# Mutating a minibinder against a Sphingomonas STAS/SEC14 protein

The target is a STAS/SEC14 domain-containing protein from Sphingomonas, possibly a single domain of it.

Target sequence: MHKLINHNQERIIEVQLTGLCSMEEFRIFTDELRAAIASFPPGDQQPATLYDFTDATIQTQEVVAAMKALAEHPAMIHRRVAMYTEGVLARRQALRISENRENMRVFKSRVEAIEWLKTV

Starting binder: MSERERAEYLLRQAAALLADYIDNPPEPEDREEARRIFRKTYGAAAEVVMDEEERRRVLERLERVLRGEKPSPRELAELLAALIAAYRRRAGQ

In silico complex, binder last:
């Protein structure tokens, strides 16, 4: 299950993932993310994304590959993305998703992730 | 969520975890936490689909497999097959 929350003042799209994500759910999520990005007024930078993986389980290899491909897509590659999780295996999945991205980082806490997104 | 839907969900979670572990074994410093996660996730599925004696046997097998430096893909696949077989027996009434 996924939920998107727009933080319009901060220009951050928060994504909360709960449980195990199917490929169909992932496709729905990507459509919703695209719409959320488009909902922000034009600016020098696209809005950032904050992923909350606190209640997510370990994802299938197919979903991990799809999340990695999304992160590396030309339309997305310049966006700032922060992910946070407390679990060691979930953190390792997040690190694989972000391994080829400079503007994408993994944190152990929401506070650290938000602090990083707010820096330039 | 029905009992059947819950069992199917827990089986999918266990399968995703086992596949991830096979392809991306944890670093040595993370192994104890990884074993805890395996016990919790696999154990939850086993609790729903197996009786206590079968559950105990498969958890002992799981522990033995996880102590290895590189888990055998065959042994992990057999642990998943045990969950699926138990689910099918229960679903077949």

All structures here, and all verdicts on whether binding rises, falls or holds, are computed rather than measured.

## Trial 1: Q13E/D20E/P25Q

Problem: The starting design is the first incumbent. Its Gln13 grazes target Leu20 and Thr57, and its Pro25 backbone hydrogen-bonds to target Arg92. Its Asp20 rests against target Ile58 and Gln93, hydrogen-bonds to Gln61 and Gln93, and forms a salt bridge with Arg96. Does Q13E/D20E/P25Q weaken or strengthen binding?

Solution: It weakens predicted binding greatly. No reliable bound structure emerges, and the three mutations' effects cannot be separated.

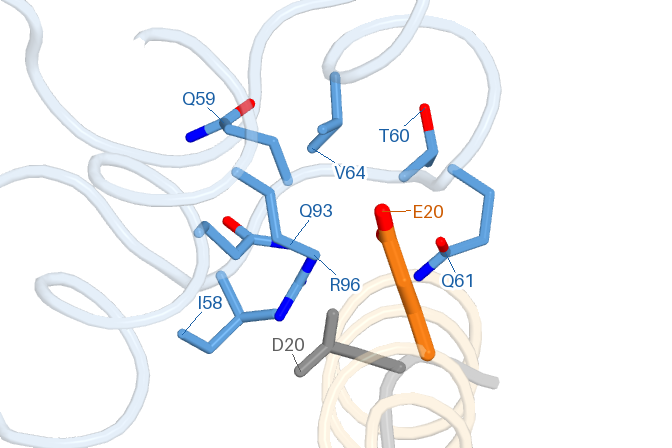
D20E overlaid on the incumbent's pose near target Ile58, Gln61, Gln93 and Arg96, with the old side chain gray, the new one orange and target residues blue. Only one of the repeated predictions is pictured each time, with dashes for its possible hydrogen bonds; some don't hold up in repeat predictions, and the text doesn't count them.

## Trial 2: D30E

Problem: Asp30, in the binder's second helix, leans on target Val88. Would D30E strengthen the grip?

Solution: No, the predicted grip weakens. Glutamate keeps the charge and adds just one methylene, yet the binder's placement becomes uncertain, leaving no contacts to explain the loss.

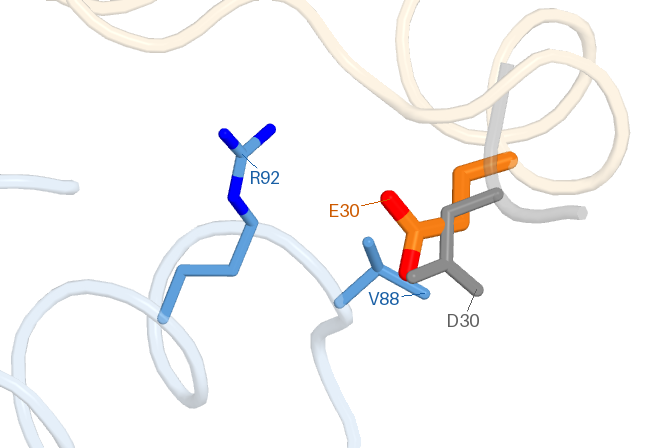
D30E beside target Val88 and Arg92.

## Trial 3: R12L

Problem: Arg12, in the binder's first helix, only brushes target Leu20. What is the expected outcome of R12L relative to the incumbent?

Solution: Binding is likely much impaired, with no dependable pose. So faint a contact does not explain this; arginine may instead help the binder's own structure or charge balance.

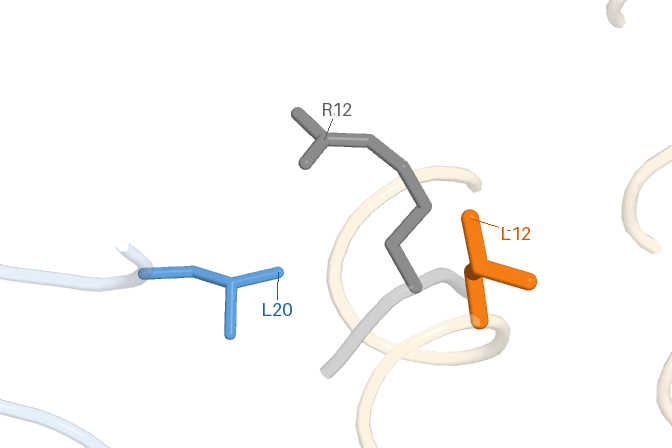
R12L overlaid on the incumbent's pose near target Leu20.

## Trial 4: Q13M/D20S/E27K

Problem: Binder Gln13 skims target Leu20 and Thr57. Binder Asp20 and loop residue Glu27 form salt bridges with target Arg96 and Arg92, respectively. Does Q13M/D20S/E27K weaken or strengthen binding?

Solution: It sharply weakens predicted binding, and the modelled complex is unreliable. Removing two acids and placing a lysine near the target's arginines plausibly spoils the charge match, though no mutation is isolated.

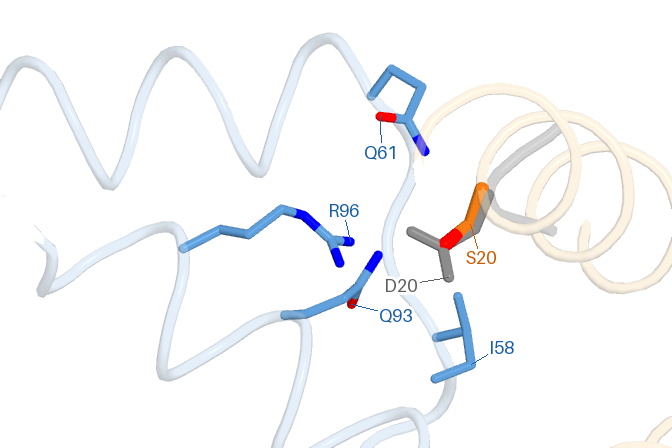
D20S overlaid on the incumbent's pose near target Ile58, Gln61, Gln93 and Arg96.

## Trial 5: N24Y

Problem: Asn24, in the loop after the binder's first helix, lies against target Arg96 and hydrogen-bonds through its backbone to Arg92. Would N24Y tighten the hold?

Solution: Yes, predicted binding strengthens, and N24Y joins the incumbent. Tyr24 keeps both interactions, while binder Asp23 gains a hydrogen bond to target Gln61. The aromatic ring probably offers the arginine a broader, flatter surface than asparagine does.

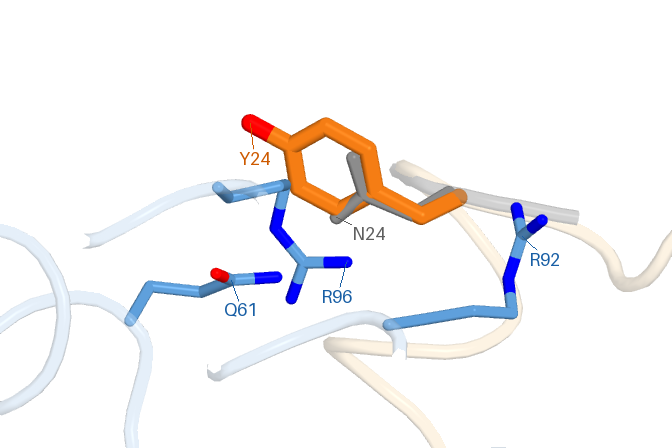
N24Y with target Gln61, Arg92 and Arg96.

## Trial 6: R12Q/A16E/A34T

Problem: Binder Arg12 lightly meets target Leu20, while binder Ala16 and Ala34 nestle against target Thr60 and Leu89, respectively. How is R12Q/A16E/A34T expected to compare with the incumbent?

Solution: Binding is likely far poorer, with no trustworthy pose. A long, charged glutamate may not fit where alanine meets Thr60, but either accompanying mutation could be responsible.

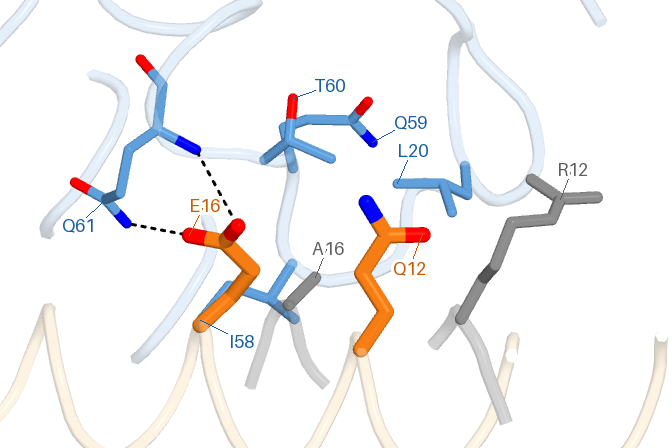
A16E and R12Q near target Leu20, Thr60 and Gln61.

## Trial 7: Y24L/P26V/E33T

Problem: Binder Tyr24 contacts target Arg92 and Arg96, and binder Pro26 grazes target Leu89 and Arg92. Binder Glu33 lies against target Val88 and hydrogen-bonds to its backbone. Does Y24L/P26V/E33T weaken or strengthen binding?

Solution: Predicted binding weakens severely, and the binder has no clear placement. Losing the aromatic ring, the proline's rigidity or the glutamate's reach could each contribute.

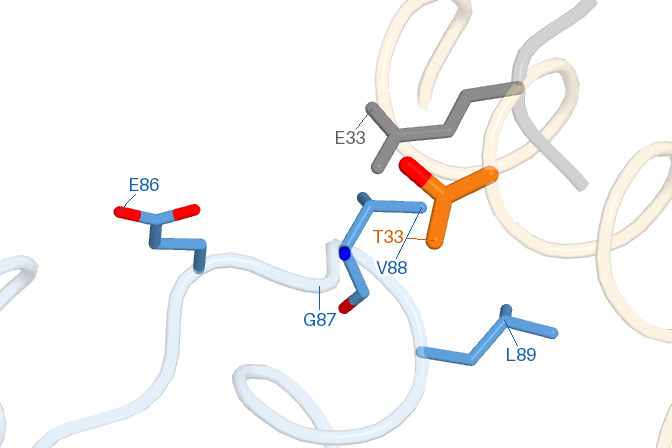
E33T overlaid on the incumbent's pose near target Gly87, Val88 and Leu89.

## Trial 8: A19D

Problem: Ala19, in the binder's first helix, hydrogen-bonds through its backbone to target Gln61. Would A19D strengthen the grip?

Solution: No, predicted binding stays roughly where it was, and the incumbent remains. Asp19 only skims Gln61, and binder Glu27 loses its salt bridge to target Arg92. Neither lost bond appears essential.

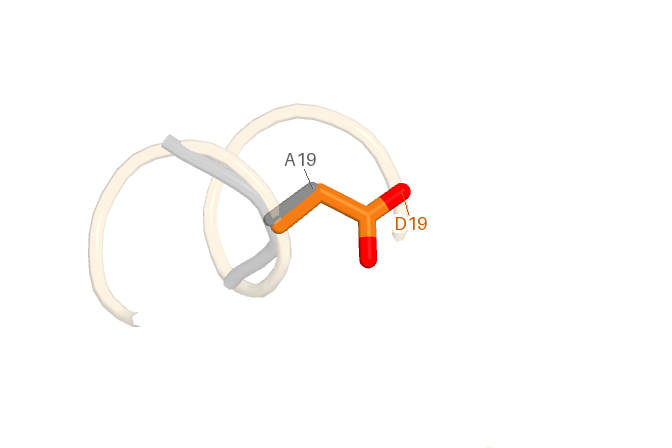
A19D, with no target residue close enough to be drawn.

## Trial 9: D20E

Problem: Binder Asp20 now sits against target Ile58 and Gln93, hydrogen-bonds to Gln93 and pairs with Arg96. What is expected of D20E alone relative to the incumbent?

Solution: Binding is likely improved, and D20E is carried forward. Glu20 keeps those contacts and adds a hydrogen bond to target Gln61, while binder Asp23 loses its own. The longer acid probably spans this polar cluster more comfortably. Trial 1's loss therefore seems to reflect its other mutations or the absence of Tyr24.

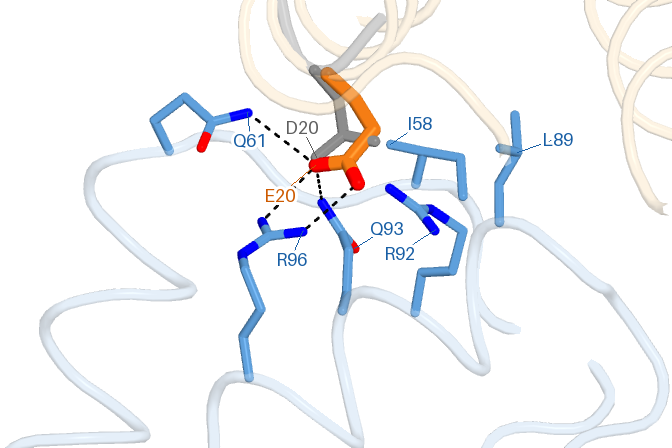
D20E among target Ile58, Gln61, Gln93 and Arg96.

## Trial 10: D30E

Problem: With Glu20 and Tyr24 in place, binder Asp30 still rests on target Val88. Does D30E weaken or strengthen binding here?

Solution: It weakens predicted binding greatly. Glu30 keeps the Val88 contact and gains a salt bridge to target Arg92. Binder Ala19 and Asp23 gain bonds to target Gln61, but binder Glu20 loses its bond there, Tyr24 loses that contact too, and Ala34 slips off target Leu89. The new bridge may shift the binder at the expense of more useful interactions.

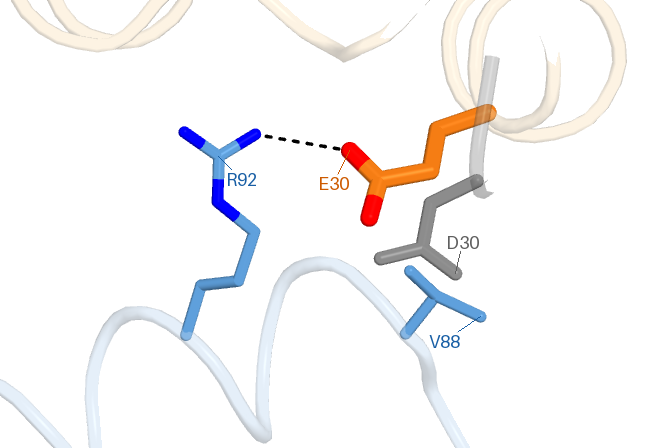
D30E near target Val88 and Arg92.

## Trial 11: L17I/A19K/Y24D

Problem: Binder Leu17 touches target Ile58, binder Ala19 brushes target Gln61, and binder Tyr24 lies against target Gln61 and Arg96. Would L17I/A19K/Y24D tighten the hold?

Solution: No, the predicted hold is much weaker. Ile17 and Lys19 keep similar contacts. Asp24 forms salt bridges with target Arg92 and Arg96, plus a backbone hydrogen bond to Arg92. Charge pairing may be a poor substitute for the ring's surface, although the other mutations could share the blame.

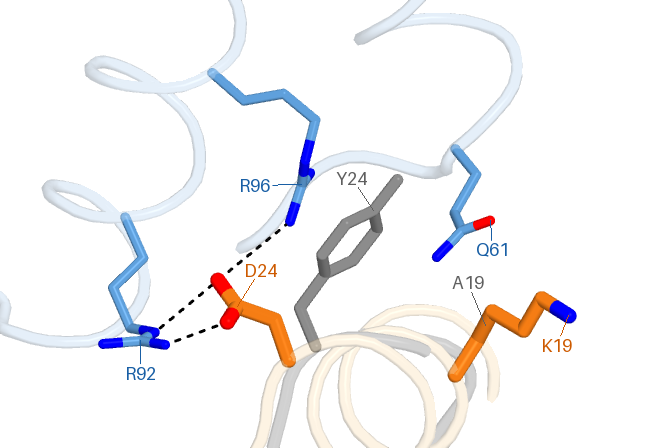
Y24D and A19K with target Gln61, Arg92 and Arg96.

## Trial 12: Y9E/Y42F/S72D

Problem: Tyr9, in the binder's first helix, rests on target Leu20 and hydrogen-bonds to its backbone. Binder Tyr42, in the second helix, and Ser72, in a loop, make no lasting target contact. How is Y9E/Y42F/S72D expected to compare with the incumbent?

Solution: Binding is likely improved, and all three mutations enter the incumbent. Glu9 only grazes target Leu20, and Phe42 and Asp72 still make no stable contact. Binder Asp23 settles against target Gln61, while binder Leu17 and Ala34 loosen from target Ile58 and Leu89. These contacts do not explain the gain, and no single mutation can be credited.

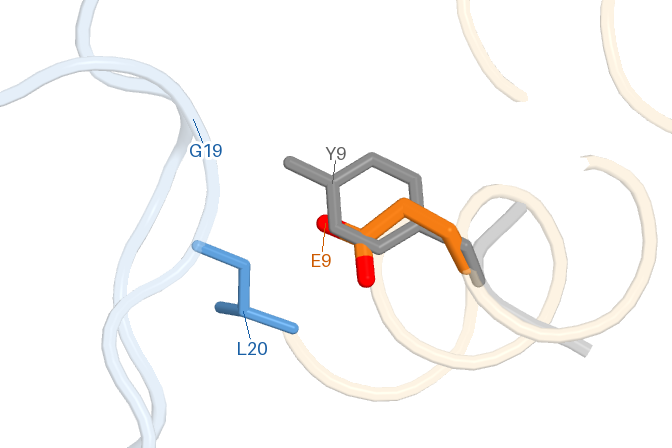
Y9E beside target Gly19 and Leu20.

## Trial 13: R12L/D30E/A85S

Problem: Binder Arg12 skims target Leu20, binder Asp30 meets target Val88, and Ala85, in the binder's fourth helix, has no persistent target contact. Does R12L/D30E/A85S weaken or strengthen binding?

Solution: It weakens predicted binding. Leu12 and Ser85 engage the target no more than their predecessors, while Glu30 adds a bridge to target Arg92. Binder Glu33 gains contact with target Gly87, and binder Asp23 loses its snug fit with target Gln61. R12L and D30E have each fared poorly alone, so either may contribute.

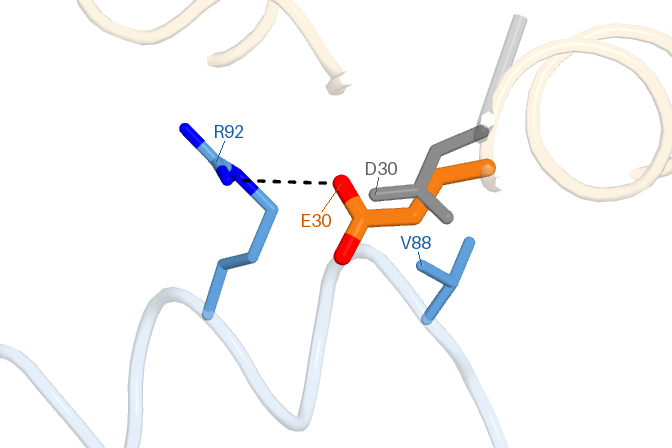
D30E alongside target Val88 and Arg92.

## Trial 14: D23K/D30E/A34V

Problem: Binder Asp23 rests against target Gln61, binder Asp30 against target Val88, and binder Ala34 just reaches target Leu89. Would D23K/D30E/A34V strengthen the grip?

Solution: No, predicted binding is about level, so the incumbent stays. Lys23 only brushes Gln61, Glu30 again bridges to target Arg92, and Val34 fits against Leu89. That hydrophobic contact might offset a cost from Glu30, but valine is not tested alone.

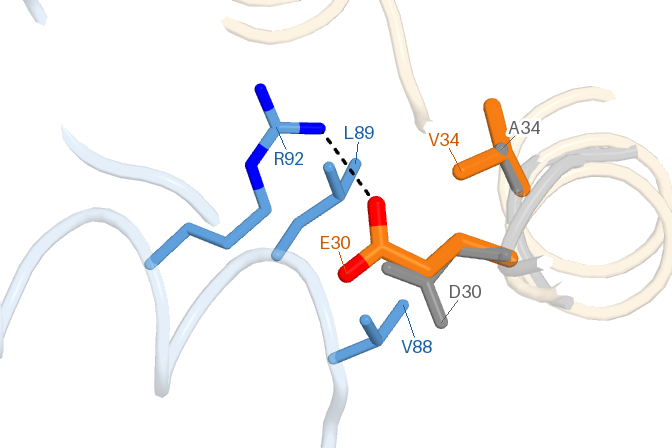
D30E and A34V with target Val88, Leu89 and Arg92.

## Trial 15: E20S/Y24L/D30E

Problem: Binder Glu20 engages target Ile58, Gln61, Gln93 and Arg96. Binder Tyr24 also lies against Gln61 and Arg96, and binder Asp30 meets target Val88. What is the expected outcome of E20S/Y24L/D30E relative to the incumbent?

Solution: Binding is likely much impaired, with no convincing pose. Serine lacks the acid's charge and reach, and leucine is not aromatic, so target Arg96 plausibly loses both partners. Glu30 may add to the cost.

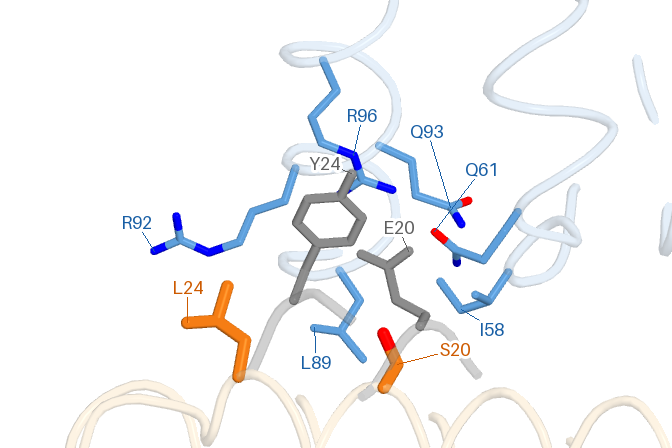
E20S and Y24L overlaid on the incumbent's pose near target Gln61, Gln93 and Arg96.

## Trial 16: L17K/E20R/Y24L

Problem: Binder Leu17 lightly touches target Ile58 and Leu89, while binder Glu20 and Tyr24 both engage target Gln61 and Arg96. Does L17K/E20R/Y24L weaken or strengthen binding?

Solution: Predicted binding weakens greatly, and no reliable complex emerges. Arg20 probably repels target Arg96, Lys17 brings charge beside hydrophobic residues, and the ring is gone again. Their separate effects are unknown.

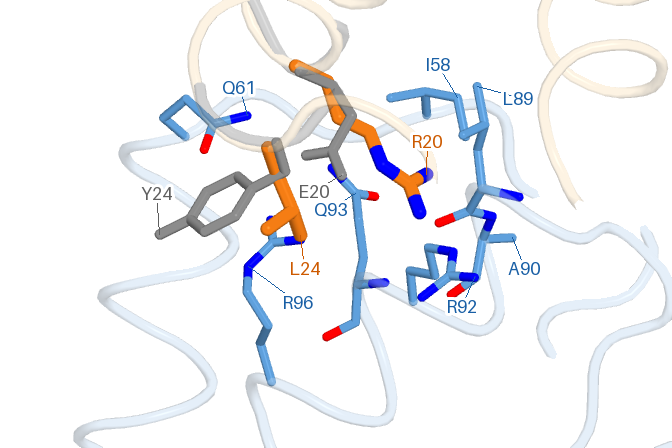
E20R and Y24L overlaid on the incumbent's pose near target Ile58, Gln93 and Arg96.

## What this target wants from a binder

The best design is that of trial 12, carrying Y9E/D20E/N24Y/Y42F/S72D. It is predicted to bind far better than the start, with a confidently modelled interface.

Final binder: MSERERAEELLRQAAALLAEYIDYPPEPEDREEARRIFRKTFGAAAEVVMDEEERRRVLERLERVLRGEKPDPRELAELLAALIAAYRRRAGQ

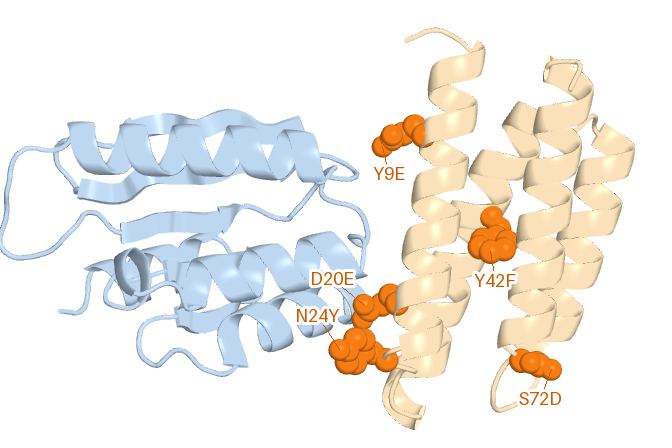
The final complex, with the target pale blue, the binder pale orange and side chains that differ from the start as orange spheres.

The predictions favor a long acid at binder position 20, reaching target Ile58, Gln61, Gln93 and Arg96, and tyrosine at position 24, lying against Gln61 and Arg96. Each improves predicted binding as a single mutation.

Around them, binder Gln13 meets target Leu20 and Thr57, small Ala16 meets target Thr60, and Asp23 meets target Gln61. In the binder's second helix, short Asp30 rests on target Val88, longer Glu33 reaches that residue's backbone, and hydrophobic Ile37 covers target Leu89. Most of these supporting positions are not tested singly.

The predictions disfavor leucine at binder position 12 and glutamate at 30. Within combined mutations, they also disfavor serine or arginine at 20 and leucine or aspartate at 24. Extra salt bridges are a poor guide by themselves: those from binder positions 24 and 30 to the target's arginines never accompany a predicted gain.